# Shaping an antibody interface with a Pseudomonas DUF7716 protein

The target was a DUF7716 domain-containing protein from Pseudomonas, or possibly one domain of it: MKTYSIREVLEDIHVMPDSWFYLPDAPWTLDTRGAFSLDSRDFPPESTDYLPPQVASDGWKETLDTPMIEDVISNANQQLRGGATVEDCFEAFKFYYENDAFKVF

The starting design was an antibody Fv: VH: QVQLVQSGAEVKKPGSSVKVSCKASGYNFIISYMHWVRQAPGQGLEWIGVINPKDGETAYNQKFKGRATITADKSTSTAYMELSSLRSEDTAVYYCARQRGSRSMLGDGFNVWGQGTLVTVSS VL: QIQLTQSPSSLSASVGDRVTITCSASSSVQFIYWYQQKPGKAPKAWIYKTSNLQSGVPSRFSGSGSGTDYTLTISSLQPEDFATYYCQQAYSDPITFGGGTKVEIK

Here is the predicted structure of the unmutated complex.
């Protein structure tokens, strides 16, 4: 599966796969690379073929799905009056992953 | 922080209806499906149904289809579950629960639960 | 619909014990979700997609399984772990839960 940096995902979310984003264990940087899974519903219940191979090889874990990442970015921009930097979005992404809630700026 | 705050306990007579509310805060109400689950005293958990708050699409456990109505009000970030033709076996704590994930109606488990609403049906 | 059978329905254990709870599905599911519930409280998300710990869940908890047979394991039971644990599937409509496993102090 193709990999993307967190920067690429946050800057270009509208062209990313519509799926779950997988990352290595924290800590992360904007250069940390991840991958989107395929749709698990397209596979038999016992299959892991929908997963990035790095799940098995490197212990990558599920984080947020694409609509949630879009909403994290949109929320950050609303709070910062359209001026959220990729760094702001990254802090918001990390906060949402840890707390299941929007970061307040 | 994410919160689901439900309406208060209710005592109802058989044959009547109840409408339980669930107000969401701390996240975008329309991005995540909202489920309703009940728990009779001393019993396990039973799924009632789900709503997509974005467009109002619903699905119900067949056991409750025809008696349960799940709705959402985007302007107040509030979901509702109404259960009609109440019987004594409908006595339970009713929970709203936000699903994990936003891509499918059945979701990937429930990551946030309301505090629960006790509905007592007695004659 | 898919029935989930939890075993045991209750157990007594001492602090420090290793505890294993099983969840058996009537047909293959893709994932099992686990919840912890204390008396008078709402359930809490505990494990999602079989083996992933919810944020804040202690590392002494683990989940495993595939197909029809799933487990939740507590490697060294602590006083705060006394609760009822429920499994859930969301592979097939309707969503169903196991009957629960009550973990009590010995």
């Amino acid at each position: 599966m193709k990999t993307y940096s967190i920067r690429e995902v946050l800057e270009d979310i509208h062209v990313m796969p519509d799926s779950w984003f997988y990352l290595p264990d924290a800590p992360w940087t904007l250069d940390t690379r991840g991958a989107f899974s395929l749709d698990s519903r397209d596979f038999p219940p016992e299959s892991t073929d929908y997963l990035p191979p790095q799940v098995a090889s490197d212990g990558w874990k599920e984080t947020l799905d694409t609509p949630m990442i879009e909403d994290v970015i949109s929320n950050a921009n609303q709070q910062l009056r359209g001026g959220a930097t990729v760094e702001d979005c990254f802090e918001a992404f990390k906060f949402y992953y840890e707390n299941d809630a929007f970061k307040v700026f | 922080q994410v919160q689901l705050v439900q309406s208060g306990a209710e005592v109802k007579k058989p044959g009547s209806s109840v409408k339980v509310s669930c107000k969401a805060s701390g996240y975008n109400f329309i991005i995540s499906y909202m489920h309703w689950v009940r728990q009779a005293p001393g019993q396990g958990l039973e799924w009632i149904g789900v709503i997509n708050p974005k467009d109002g699409e619903t699905a119900y456990n067949q056991k409750f289809k025809g008696r349960a109505t799940i709705t959402a009000d985007k302007s107040t970030s509030t979901a509702y579950m109404e259960l009609s033709s109440l019987r004594s076996e409908d006595t339970a704590v009713y929970y709203c629960a936000r699903q994990r994930g936003s891509r499918s109606m059945l979701g990937d488990g429930f990551n946030v639960w309301g505090q629960g609403t006790l509905v007592t049906v007695s004659s | 619909q898919i029935q989930l059978t939890q075993s045991p329905s209750s157990l007594s254990a001492s602090v420090g014990d290793r505890v294993t709870i099983t969840c058996s599905a009537s047909s293959s599911v893709q994932f099992i979700y686990w919840y912890q519930q204390k008396p008078g409280k709402a359930p809490k998300a505990w494990i999602y997609k079989t083996s992933n710990l919810q944020s804040g869940v202690p590392s002494r908890f683990s989940g495993s399984g595939s197909g029809t047979d799933y487990t939740l394991t507590i490697s060294s039971l602590q006083p705060e772990d006394f609760a009822t644990y429920y499994c859930q599937q969301a592979y097939s409509d309707p969503i169903t839960f196991g009957g629960g496993t009550k973990v009590e102090i010995k």

The target site included acidic D18, E62, D65, D71 and D100, nonpolar surfaces from W20, P67, M68 and F102, and a stretch running from S40 to P45. Numbering is sequential along each chain. All structures and binding effects described here were predicted by computation, not measured.

## 1. Heavy-chain R100G

The CDR-H3 mutation R100G had a strongly negative predicted effect. The arginine had rested against target W20 and formed a salt bridge with target E62. Glycine has no side chain for either job, and the antibody could no longer be placed reliably.

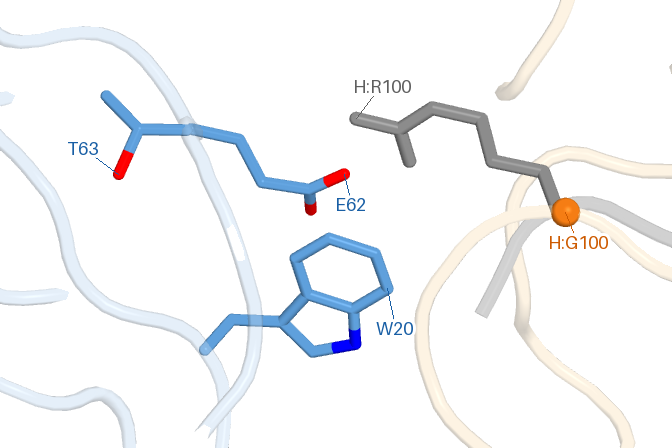
Heavy-chain R100G with target W20, E62 and T63; close-ups show old side chains in gray, new ones in orange and target residues in blue. These views use one predicted model apiece and draw its polar contacts as dashes; the text goes by what most predictions agree on, which may be fewer bonds.

## 2. Light-chain F31T

For F31T, in CDR-L1, the predicted effect was strongly negative. Phenylalanine had lain against target S40 and Y50. The smaller threonine may have removed useful aromatic packing, but the modelled complex was too uncertain to tell.

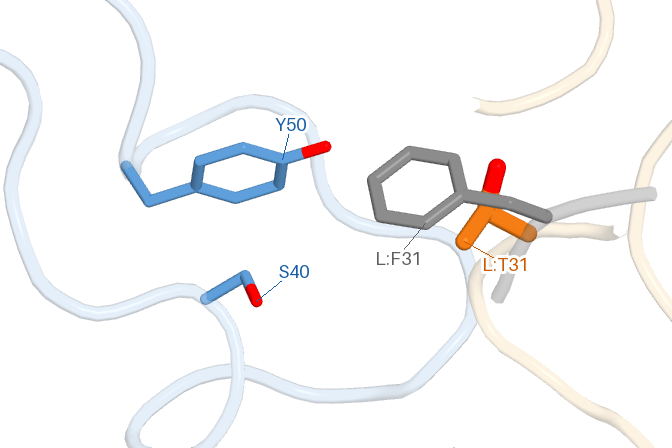
Light-chain F31T with target S40 and Y50.

## 3. Light-chain Q30R

Q30R, in CDR-L1, had a positive predicted effect and was carried forward. Glutamine had hydrogen-bonded to the backbone and side chain of target S40 and packed against target S40 and P45. Arginine kept the packing and backbone bond, trading the side-chain bond for one to the target's F43 backbone. Its long, donor-rich side chain plausibly suited these carbonyls. Hydrogen bonds also appeared elsewhere, including between the backbones of heavy-chain G26 and target F102.

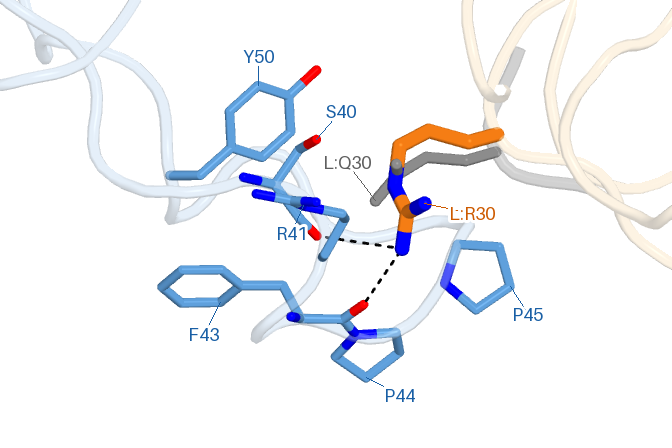
Light-chain Q30R with target S40, F43, P44 and P45.

## 4. Heavy-chain S102R and R103N, light-chain Y48K

This step combined S102R and R103N in CDR-H3 with Y48K in the light-chain framework, and its predicted effect was strongly negative. Heavy-chain R102 kept the backbone hydrogen bond to target D65 but lacked serine's side-chain bond. Heavy-chain N103 hydrogen-bonded to target D18 and W20, but arginine's salt bridges to target D18 and D39 disappeared. Light-chain Y48K removed a faint contact with target E62. No single mutation could be blamed.

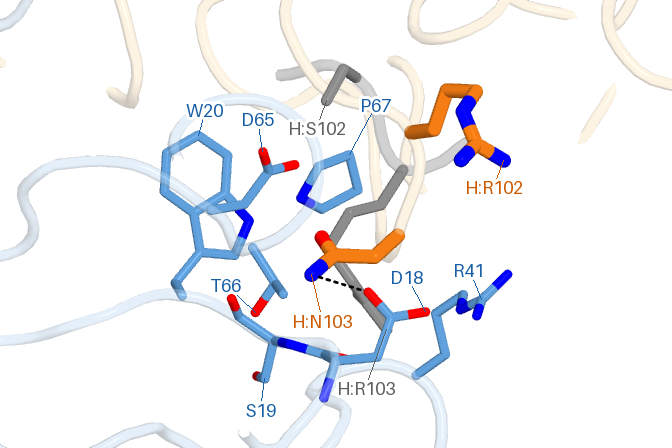
Heavy-chain S102R and R103N with target D18, S19, W20 and D65.

## 5. Heavy-chain S104N

Against the best design so far, S104N in CDR-H3 had a negative predicted effect. Serine and asparagine both merely grazed target R41, so the contacts offered no explanation.

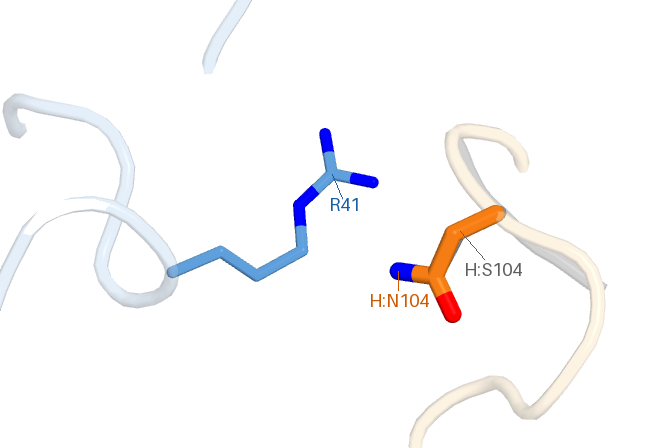
Heavy-chain S104N with target R41.

## 6. Heavy-chain I31H

The predicted effect of I31H, in CDR-H1, was positive, and it joined light-chain Q30R in the best design so far. Isoleucine had simply leaned on target D71. Histidine kept that contact and added a hydrogen bond, suggesting that a polar ring suited the carboxylate better than hydrocarbon did. Elsewhere, light-chain S55 gained a hydrogen bond to target E98, while light-chain S28 lost one to target E46.

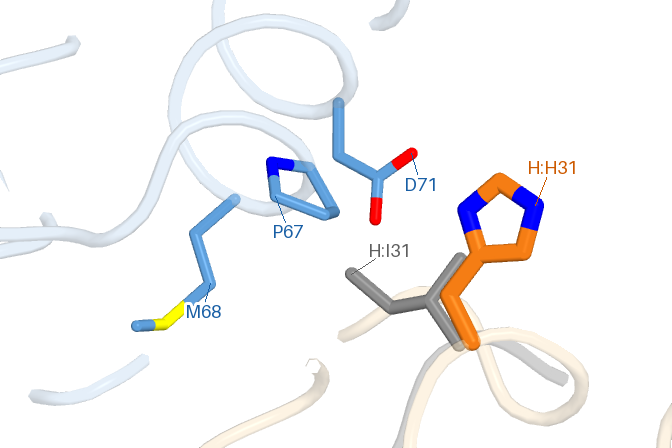
Heavy-chain I31H with target P67, M68 and D71.

## 7. Heavy-chain N28H

N28H, also in CDR-H1, produced a large negative predicted effect. Asparagine had packed against target D71 and hydrogen-bonded to it, whereas histidine only brushed target F102. The compact amide probably fitted where the ring could not. Hydrogen bonds from heavy-chain G26 and N111 to the target also vanished.

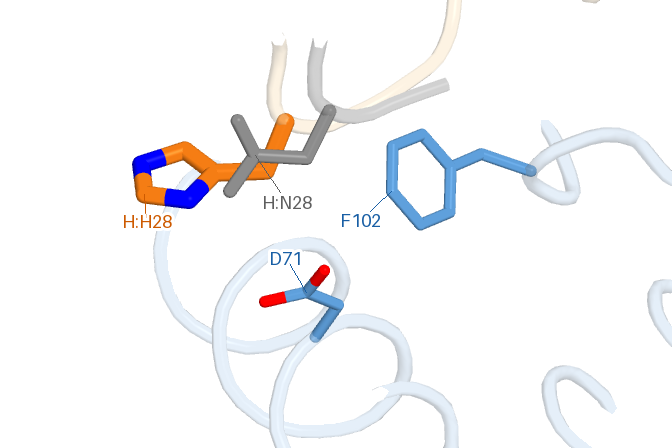
Heavy-chain N28H with target D71 and F102.

## 8. Heavy-chain G26L, R100H and N111Y

Together, G26L in CDR-H1 and R100H and N111Y in CDR-H3 had a strongly negative predicted effect. Heavy-chain G26 and N111 had hydrogen-bonded to target F102 and D100 respectively, and heavy-chain R100 had engaged target W20 and E62. No dependable binding arrangement emerged. Losing the arginine was a plausible cause, given step 1, but was not isolated here.

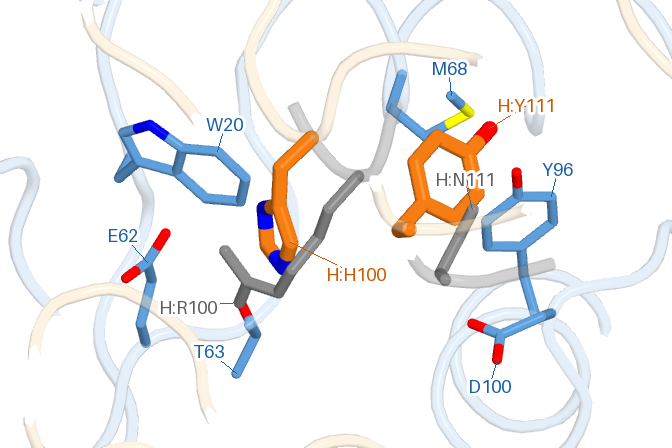
Heavy-chain R100H and N111Y with target W20, E62, Y96 and D100.

## 9. Heavy-chain R100K

With R100K in CDR-H3, the predicted effect was negative. Lysine preserved the charge and the packing against target W20, but missed the salt bridge to target E62. Arginine's longer reach and broad guanidinium group were probably needed to serve both partners.

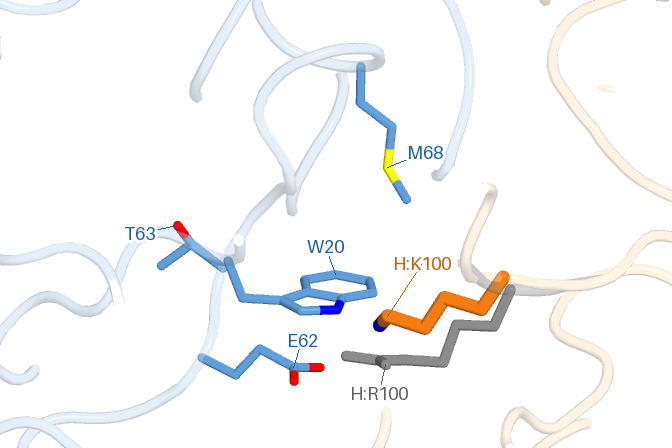
Heavy-chain R100K with target W20, E62, T63 and M68.

## 10. Heavy-chain S32R, R103L and S104N

Combining S32R in CDR-H1 with R103L and S104N in CDR-H3 gave a positive predicted effect, and all three were kept. Heavy-chain S32 had lacked a stable target contact. Its replacement packed against target M68, hydrogen-bonded to target Y96 and formed a salt bridge with target D100.

Heavy-chain L103 gave up arginine's salt bridges to target D18 and D39, but lay across target D18, S19, W20, D65 and P67 and removed a like charge near target R41. Heavy-chain N104 now hydrogen-bonded to that same R41, although S104N alone had been unfavorable. These gains apparently outweighed the losses, which included hydrogen bonds from heavy-chain G26 and R98, but the credit could not be divided.

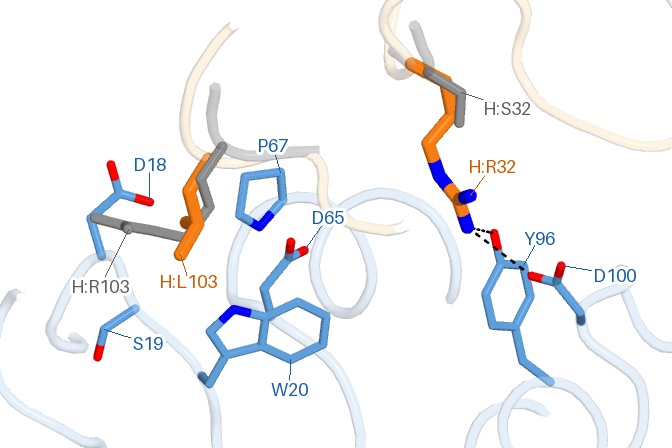
Heavy-chain S32R and R103L with target D18, W20, D65, Y96 and D100.

## 11. Heavy-chain G26E

A negative predicted effect followed G26E in CDR-H1. Both residues only skimmed target A101 and F102, leaving the result unexplained by contacts.

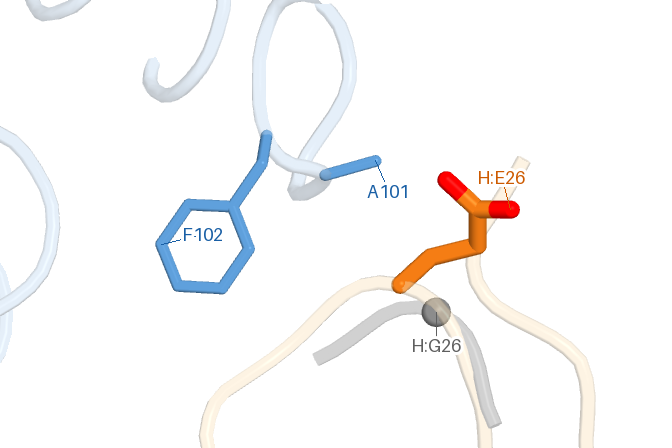
Heavy-chain G26E with target A101 and F102.

## 12. Heavy-chain G101Y

G101Y, in CDR-H3, had a strongly negative predicted effect. Glycine had lightly touched target W20, D65 and M68, and tyrosine packed against the first two. Despite further gains nearby, heavy-chain R32 lost its hydrogen bond to target Y96, and heavy-chain S102 lost its backbone bond to target D65. The bulky ring may have displaced its neighbors.

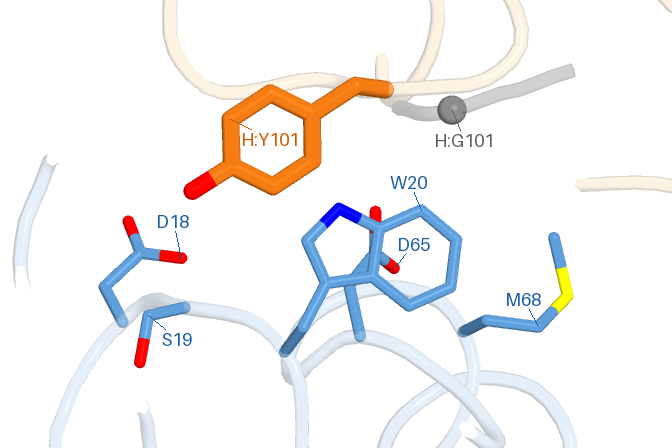
Heavy-chain G101Y with target W20, D65 and M68.

## 13. Heavy-chain R100K, L103R and N111A

The joint predicted effect of R100K, L103R and N111A, all in CDR-H3, was strongly negative. Lysine again missed the salt bridge to target E62, and alanine could not keep asparagine's hydrogen bond to target D100. Heavy-chain R103 regained its salt bridges, but lost leucine's packing against target W20 and P67 and returned positive charge near target R41. Any of these costs could have contributed.

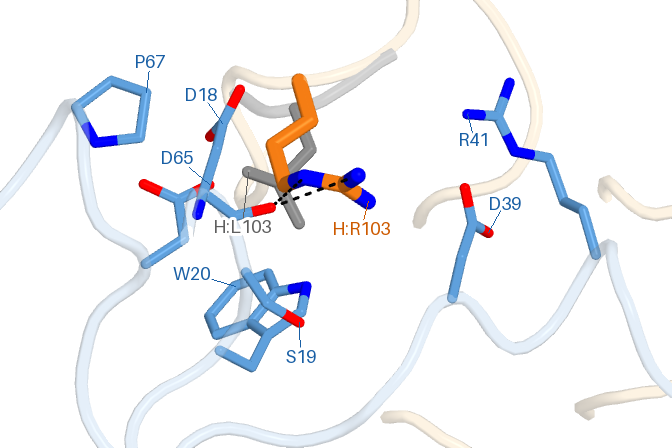
Heavy-chain L103R with target D18, W20, D39, R41 and P67.

## 14. Light-chain P94D

In CDR-L3, P94D had a negative predicted effect. Neither residue made lasting contact with the target, yet heavy-chain L103 lost its packing against target D18, S19 and W20, while heavy-chain N104 gained a backbone hydrogen bond to target R41. Proline's rigidity may have supported the interface indirectly.

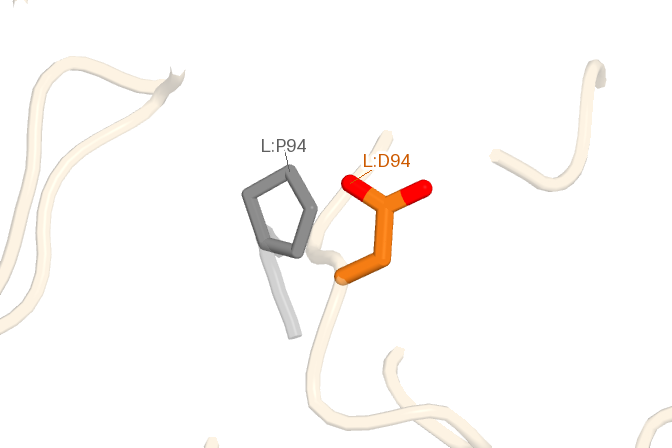
Light-chain P94D, with no target residue near enough to draw.

## 15. Heavy-chain N28L, R100N and L103Y

N28L in CDR-H1, with R100N and L103Y in CDR-H3, had a large negative predicted effect. Heavy-chain L28 touched target D71 without the former hydrogen bond. Heavy-chain N100 lost the salt bridge to target E62 and scarcely reached target W20. Heavy-chain Y103 gained hydrogen bonds to target D39 and D65 but stopped packing against target W20 and P67. The first two losses echoed steps 7 and 9, though their shares remained unknown.

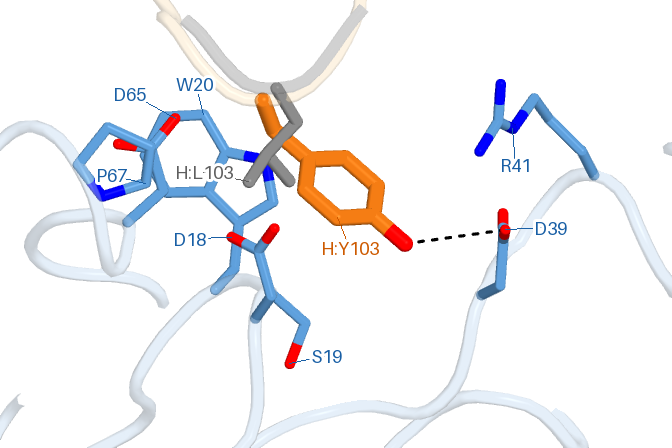
Heavy-chain L103Y with target D18, W20, D39, D65 and P67.

## The final design and what the predictions favored

The best design overall came from step 10, with predicted binding far better than at the start. It carried light-chain Q30R and heavy-chain I31H, S32R, R103L and S104N: VH: QVQLVQSGAEVKKPGSSVKVSCKASGYNFIHRYMHWVRQAPGQGLEWIGVINPKDGETAYNQKFKGRATITADKSTSTAYMELSSLRSEDTAVYYCARQRGSLNMLGDGFNVWGQGTLVTVSS VL: QIQLTQSPSSLSASVGDRVTITCSASSSVRFIYWYQQKPGKAPKAWIYKTSNLQSGVPSRFSGSGSGTDYTLTISSLQPEDFATYYCQQAYSDPITFGGGTKVEIK

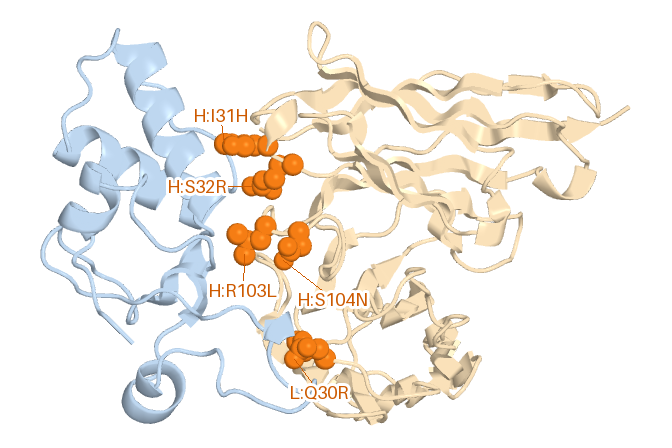
The final complex, with the target in pale blue, the antibody in pale orange and changed side chains as orange spheres.

The predictions favored well-placed partners for the target's acidic residues. The clearest were heavy-chain R100, spanning target W20 and E62, and heavy-chain N28, offering a compact amide to target D71. Histidine was preferred to isoleucine at heavy-chain 31, although only its packing persisted in the final model. Heavy-chain R32, R98 and N111 met target D100, heavy-chain S102 met target D65, and light-chain K49 met target E62, though none was tested alone.

Beside target S40, the predictions preferred a long hydrogen-bond donor at light-chain 30 and phenylalanine over threonine at light-chain 31, even though that ring was not among the final contacts. Nonpolar heavy-chain L103 and polar N104 were favored as a package with heavy-chain R32.

The predictions argued against shortening heavy-chain R100, replacing heavy-chain N28, putting a bulky ring at heavy-chain 101, or introducing acids at heavy-chain 26 or light-chain 94.